The starting design is a nanobody of 118 residues, modelled against a largely helical site on an LXG domain-containing protein from Bacillus. Structures and binding outcomes alike are computed here, and none has been measured. Residues are numbered sequentially along each chain, not by an antibody convention.

Target sequence: MNAKLSEYGKYLQNMGSILIKLSDEIVFLSNSSGEDTHQKLVAYTKNFDENLKGLKTTKPPNIILEEHSILIHGLNEMSNAFQHMINSIDYTENNFNVDEYNVSLSIINKNKNSLLNTVEQILNKIIHSLF

Starting nanobody: QVQLVESGGGLVQPGGSLRLSCVASGFTFSDDYMNWFRQAPGKEREFVAGVGYSESSTYYADSVKGRFTVSRDDAKNTVYLQMNSLKPEDTGVYYCKRNKKYSAPGLWGQGTQVTVSS

A model of the two together, with the target as the first chain:
């Protein structure tokens, strides 16, 4: 219908998919601290941040302005946590900071389900408003 | 020349406060993640606190939550660590570390000594 609404919905659906895959990606990371693990984490984080940027720069429908603000805050916290996880892996020195890794995991685990619920709430409001 | 310089360390009694500064030169903060680490003699360097770029997101080790506050002032190219209710176990050399977004290698400062003793 509206090109801006379709664009927002695309980023939102992509973000939902990224968040659903998070547990699988984190399990892979917990088994290694080498360059391959770092590269996978960076690739995941870049994809997350690209969709976060899309959500930030695309005007949300007026009916979800509050939910959008909550979503953006939570996603920014997740992005920061992913970067702290990247920082914990220094494969060039063959070093791993377990404290920084565990703090980032705590933030990720605390926020994942709340964010998925917020994405669902926004989608439901948008769909309901079309009918 | 790109570097980080920490300052504000010193000798303080238990329960006291110190404010550490980390000034960046040779680059301007942008997508940088700024972290504080500390190292006691004979121990490994441990994470203390961190602050993300533009969103002012902060991150703390459990041992310092509620006592320490990290902040950044991008206009001054400076990161701060406010340390309250200091304990002898907080003694160590405090290091500032910068990681560029999506980068594994970090840039380390030279450190500033904090000694908490009565």
């Amino acid at each position: 219908m509206n090109a801006k609404l379709s664009e927002y919905g695309k980023y939102l659906q992509n973000m939902g998919s990224i968040l659903i895959k998070l547990s699988d990606e984190i399990v892979f990371l917990s088994n290694s601290s080498g360059e391959d693990t770092h590269q996978k984490l960076v690739a995941y984080t870049k994809n997350f941040d690209e969709n976060l940027k899309g959500l930030k720069t695309t005007k949300p429908p007026n009916i979800i302005l509050e939910e959008h603000s909550i979503l953006i805050h939570g996603l920014n916290e997740m992005s920061n946590a992913f970067q702290h996880m990247i920082n914990s892996i220094d494969y060039t020195e063959n070093n791993f900071n377990v404290d920084e890794y565990n703090v980032s995991l705590s933030i990720i685990n605390k926020n994942k389900n709340s964010l998925l619920n917020t994405v669902e709430q926004i989608l439901n409001k948008i769909i309901h408003s079309l009918f | 020349q790109v570097q980080l310089v920490e300052s504000g360390g010193g000798l303080v009694q238990p329960g006291g406060s110190l404010r550490l500064s980390c000034v960046a030169s040779g680059f301007t903060f942008s997508d940088d993640y700024m972290n504080w680490f500390r190292q006691a003699p004979g121990k490994e360097r441990e994470f203390v606190a961190g602050v993300g770029y533009s969103e002012s997101s902060t991150y703390y080790a459990d041992s310092v939550k509620g006592r320490f506050t990290v902040s950044r002032d991008d206009a001054k190219n400076t990161v701060y660590l406010q340390m309250n209710s200091l304990k002898p176990e907080d003694t160590g050399v405090y290091y500032c570390k910068r990681n560029k977004k999506y980068s594994a290698p970090g840039l380390w400062g030279q450190g500033t000594q904090v000694t908490v003793s009565s």

All three binding loops meet the target. In CDR1, Tyr33 lies against target Asn80 and Gln83. In CDR2, Ser57 rests on Asn80, and Tyr59 covers target His84, Val103, Ser104 and Ile107. CDR3 reaches across to the helix bearing Val42 and Asp49, where binder Lys101 forms a salt bridge and Tyr102 lays down its ring. The framework joins in through Phe47, which sits on target Asp99 and Glu100. Each variant is compared with the current lead, initially this design.

The change S57T adds a methyl group to the CDR2 serine that rests on target Asn80. Next to the current lead, the variant is predicted to bind equally well. Thr57 hydrogen-bonds to Asn80, and binder Ser54 gains a backbone hydrogen bond to the same residue. Such bonds may do little more than replace bonds to water. Serine stays.

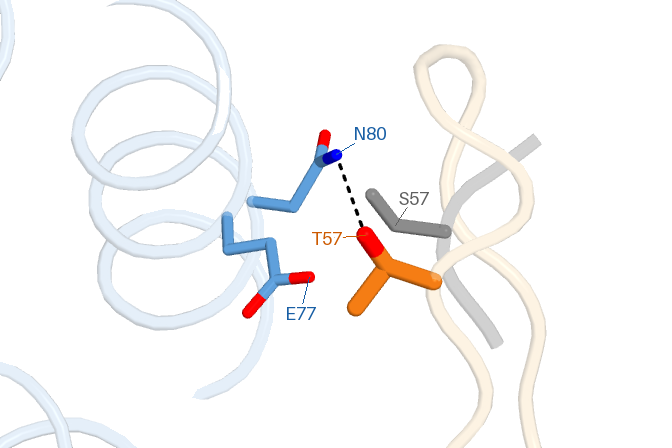
S57T beside target Glu77 and Asn80, with the old side chain in gray, the new one in orange and target residues in blue. Only one of the repeated predictions is pictured each time, with dashes for its possible hydrogen bonds; the discussion ignores those that don't recur across predictions.

Y102N puts a small amide in place of the CDR3 tyrosine that lies across target Val42, Thr45, Lys46 and Asp49, hydrogen-bonding to Asp49 and, through the backbone, to Gln83. The mutant is expected to bind less avidly than the current lead. No reliable bound arrangement emerges, so new contacts cannot be described. Asparagine probably lacks the reach and flat surface to span this helix, and the change is dropped.

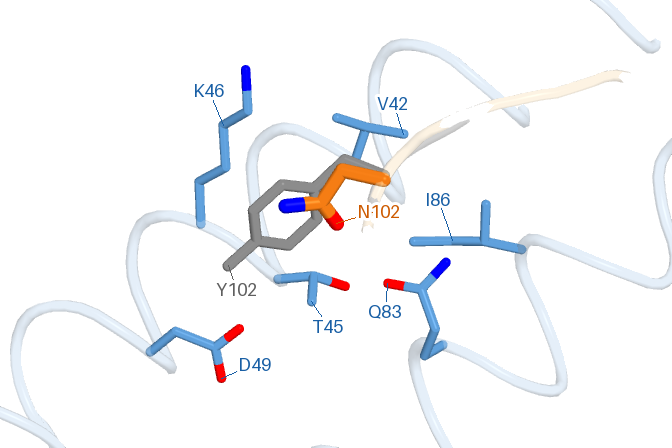
Y102N with target Val42, Thr45, Lys46, Asp49, Gln83 and Ile86.

S57D places a negative charge where the binder's serine meets target Asn80. Introducing it is predicted to lower binding sharply, and the complex cannot be modelled with confidence. Target Glu77 is nearby, so repulsion between carboxylates is a plausible cause, though there is no dependable structure to confirm it. The starting design remains the lead.

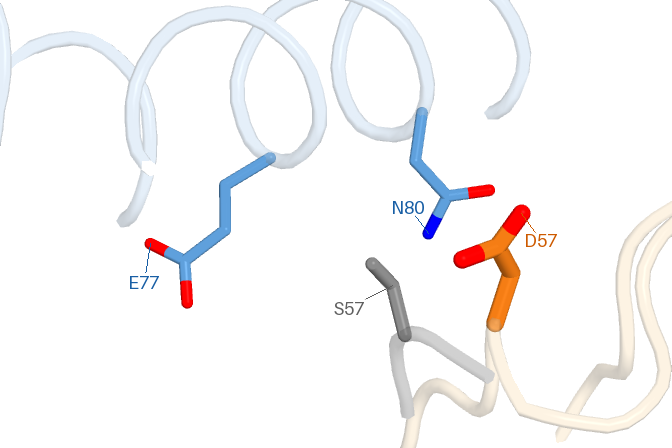
S57D with target Glu77 and Asn80.

P105R replaces a CDR3 proline that only grazes target Thr92. This change improves predicted binding. Arg105 itself merely brushes Asp90 and Thr92, while binder Asn99 gains a hydrogen bond to target Asn87. With so little direct contact, the benefit may come from releasing proline's constraint on the backbone and letting the loop settle differently. P105R becomes the current lead.

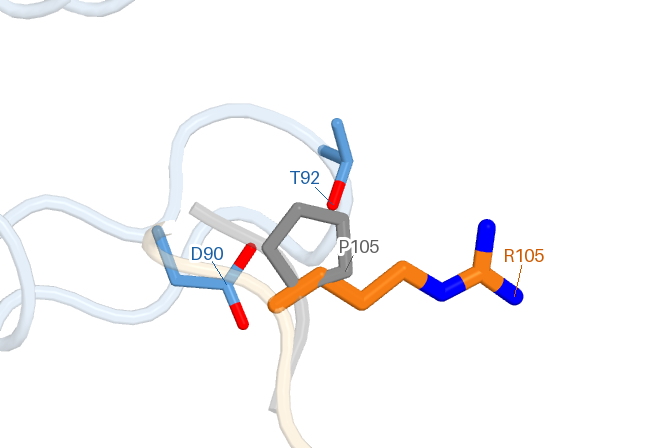
P105R with target Asp90 and Thr92.

S57D is now tried on this new background, where binder Ser57 is only lightly in touch with target Asn80. The binder ends up with weaker predicted binding. Asp57 lies against Asn80 and hydrogen-bonds to it, but that evidently does not pay for the substitution. Since neutral threonine is tolerated and aspartate loses ground on both backgrounds, charge near target Glu77 remains the likely problem. The change is discarded.

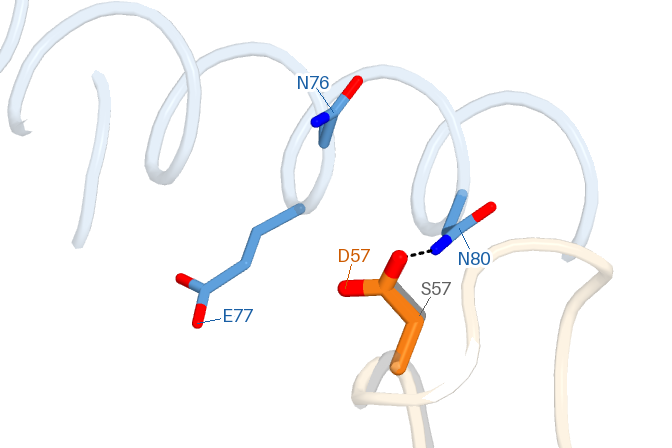
S57D on the P105R background, with target Asn76, Glu77 and Asn80.

S103D alters a CDR3 serine that skims target Gln83, Ile86 and Asn87. Carrying it, the modelled complex appears as stable as that of the current lead. Asp103 has the same faint contacts, suggesting a side chain exposed enough to keep its charge in water. The lead is unchanged.

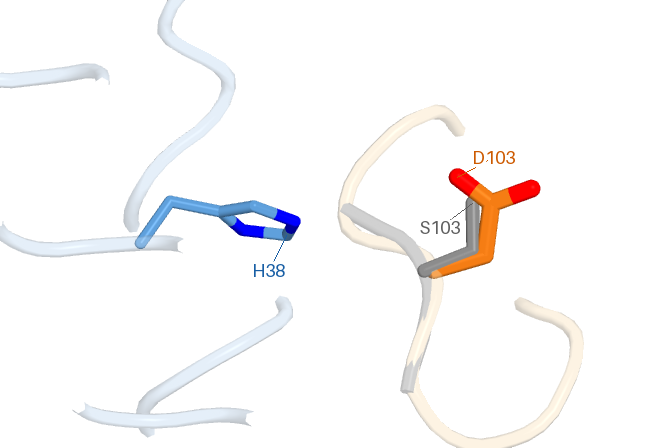
S103D with target His38.

S103N offers a neutral amide at the same position, again replacing the serine's slight contact with target Gln83, Ile86 and Asn87. Next to the current lead, this variant is also computed to bind about equally well. Asparagine engages those residues no more closely. The position seems indifferent among small polar side chains, and Ser103 is retained.

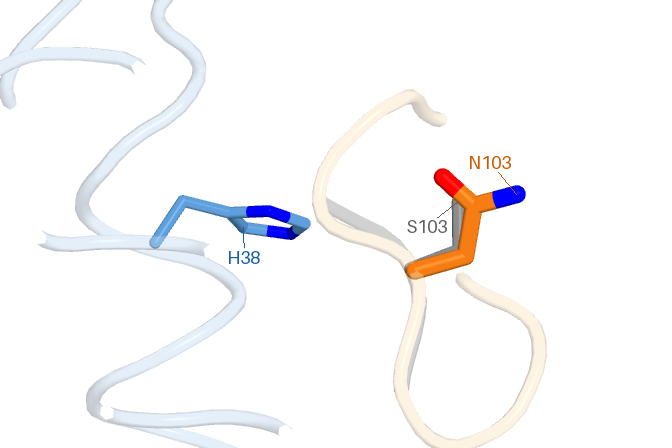
S103N with target His38.

A104F enlarges a CDR3 alanine that, in the current lead, rests on target Ile86. The mutant is predicted to bind far more avidly. The phenyl ring nestles among target His38, Val42, Ile86, Ile89 and Tyr91, and the main chain of Phe104 hydrogen-bonds to that of Tyr91. Elsewhere, binder Lys97 forms a salt bridge with target Asp90, and Trp108 hydrogen-bonds to Asp90 while leaning on Glu93. The bond from binder Asn99 to Asn87 is lost.

The likely explanation is that the ring fills a largely hydrophobic hollow that a methyl group leaves mostly empty. Anchoring the loop there may also bring neighbouring polar groups into register. A104F joins P105R in the lead.

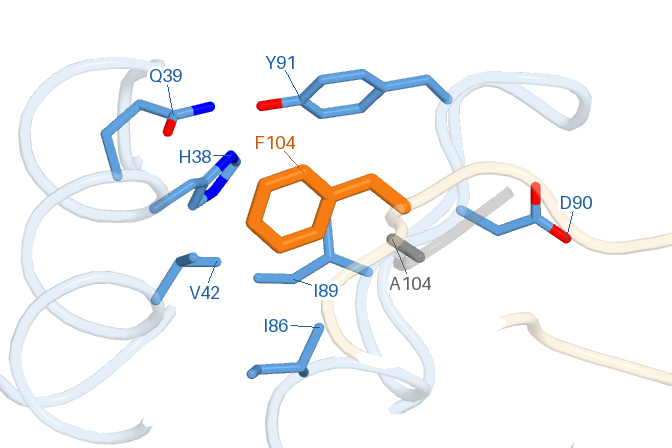
A104F with target His38, Gln39, Val42, Ile86, Ile89, Asp90 and Tyr91.

Y33N shortens the CDR1 tyrosine that lies against target Asn80 and Gln83. Introducing it lowers computed binding. Asn33 makes only glancing contact with Gln83, His84 and Asn87, and although binder Tyr53 and Tyr102 now press on Gln83, they do not make up the difference. Polar amides also have flat faces, and an aromatic ring probably covers them better than a short side chain can. Tyr33 is kept.

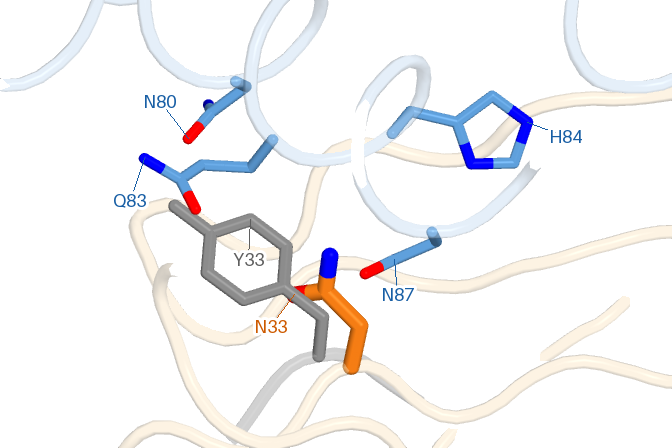
Y33N with target Asn80, Gln83, His84 and Asn87.

Consider Y102R, at the binder tyrosine that now rests on target Thr45 and Lys46 and keeps its hydrogen bonds to Asp49 and Gln83. It worsens predicted binding greatly, leaving no trustworthy model of the complex. Arginine could in principle pair with Asp49, but it would also bring positive charge near Lys46. Taken with Y102N, this suggests that the site depends on tyrosine's combination of a rigid ring and a well-placed hydroxyl. The change is not adopted.

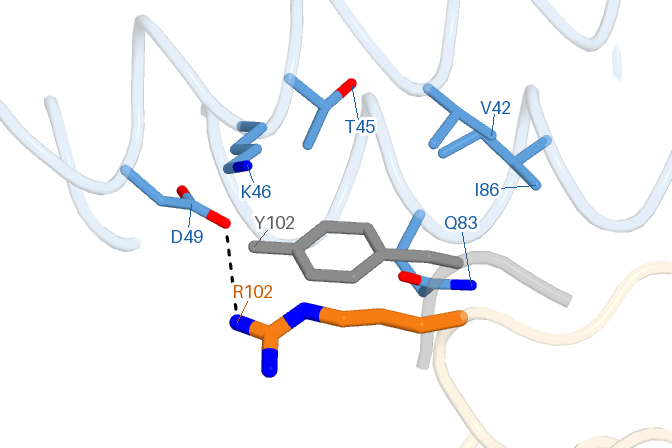
Y102R with target Val42, Thr45, Lys46, Asp49, Gln83 and Ile86.

R105T removes the charge from the binder's arginine, which by now lies against target Thr92. The binder ends up, by prediction, binding about as well as before. Thr105 keeps that contact, so a positive charge seems unnecessary here. This fits the idea that the earlier gain came from removing proline. Arg105 stays in the lead.

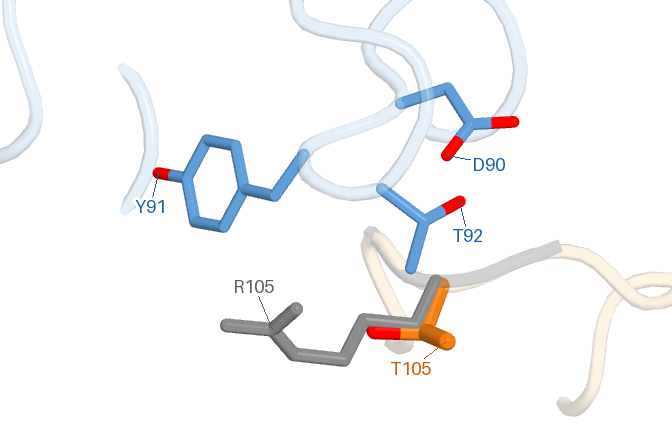
R105T with target Asp90, Tyr91 and Thr92.

Y59R replaces a CDR2 tyrosine that hydrogen-bonds to the backbone at target Asn80 and Ala81 and fits against those residues, Val103 and Ile107. With this change, the modelled complex appears much less stable than that of the current lead. Arg59 lies only against His84, and binder Ser57 loses its contact with Asn80. A flexible, charged side chain is probably a poor substitute for a ring that covers nonpolar surface while holding its hydroxyl to the helix backbone. Tyrosine remains.

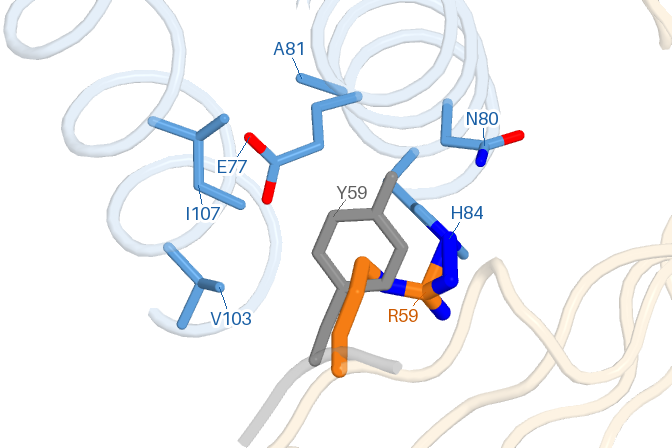
Y59R with target Glu77, Asn80, Ala81, His84, Val103 and Ile107.

R105I puts a branched hydrocarbon where the binder's arginine meets target Thr92. Next to the current lead, the variant is expected to bind equally well. Ile105 also rests on Thr92. Charged, polar and nonpolar side chains thus serve alike, which suggests that this contact demands no particular chemistry. The lead stands.

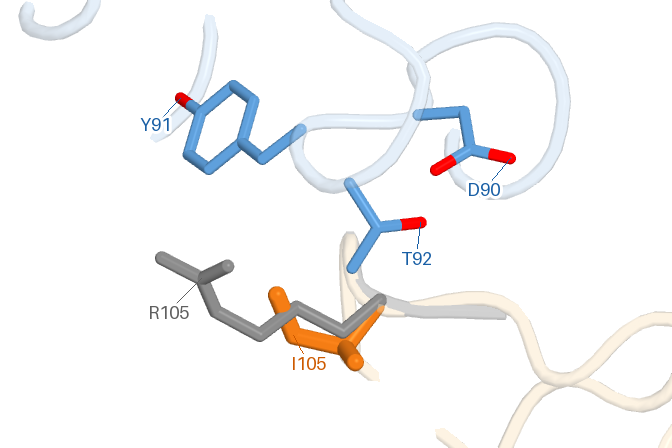
R105I with target Asp90, Tyr91 and Thr92.

G106P changes a CDR3 glycine that makes a backbone hydrogen bond to target Thr92. The mutant is predicted to bind more avidly than the current lead. Pro106 gives up that bond and sits against Asp90. Binder Arg45, in the framework, gains a salt bridge with target Glu93, and Lys97 switches its salt bridge from Asp90 to Glu100. Proline may stiffen the loop in a shape that suits the site, although its own contribution cannot be separated from the rearranged charge pairs. Set beside P105R, this shows how differently proline can act at adjacent positions. G106P is carried forward.

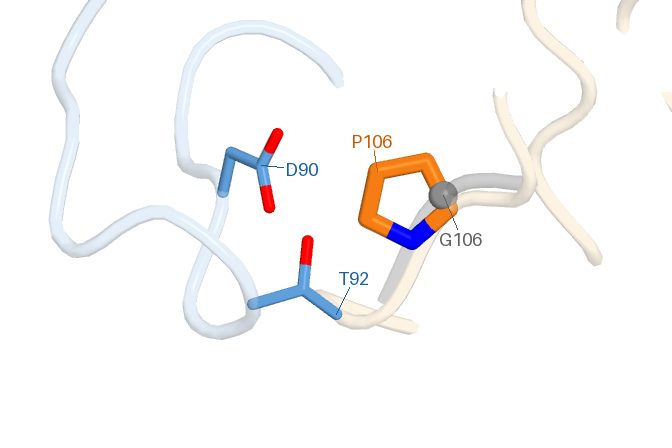
G106P with target Asp90 and Thr92.

K101R keeps the positive charge of a CDR3 lysine that, in the current lead, lies along target Gln83. Introducing it is predicted to lower binding. Arg101 forms a salt bridge with target Asp49, but binder Trp108 loses its contact with Glu93. Reaching for Asp49 may shift the loop at a cost to its other end, though the contacts do not settle the cause. Lys101 is retained.

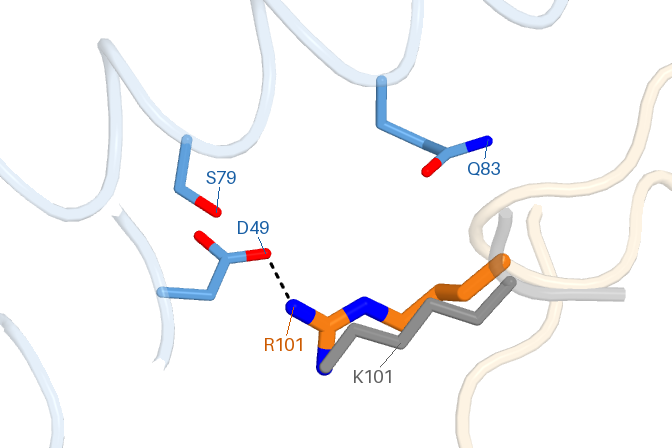
K101R with target Asp49, Ser79 and Gln83.

The best design overall is A104F+P105R+G106P. It is predicted to bind far better than the starting nanobody, and its interface is modelled with confidence.

Final nanobody: QVQLVESGGGLVQPGGSLRLSCVASGFTFSDDYMNWFRQAPGKEREFVAGVGYSESSTYYADSVKGRFTVSRDDAKNTVYLQMNSLKPEDTGVYYCKRNKKYSFRPLWGQGTQVTVSS

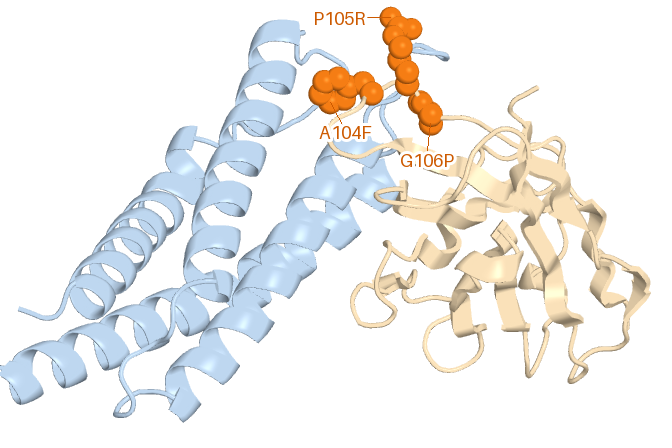
The whole final complex, with the target in pale blue, the binder in pale orange and the side chains that differ from the start as orange spheres.

For this target, the predictions favor a binder built on aromatic anchors. Phenylalanine at binder position 104, the largest single gain, fills the hollow among target His38, Val42, Ile86, Ile89 and Tyr91. Tyrosine is favored at 102 for the surface from Val42 to Asp49, at 59 for the patch around Asn80, Val103 and Ile107, and at 33 for Asn80 and Gln83. Around these anchors, the models favor proline at 106 and lysine at 101, with binder Arg45, Lys97 and Trp108 meeting target Glu93, Glu100 and Asp90, respectively. There is latitude for serine or threonine at 57, small polar residues at 103, and arginine, threonine or isoleucine at 105.

The predictions argue against aspartate at 57, arginine at 101, the original proline at 105, and trading the anchoring tyrosines for short amides or flexible charged side chains. An added hydrogen bond or salt bridge does not by itself ensure better computed binding here, so the aromatic fit is the first thing to preserve.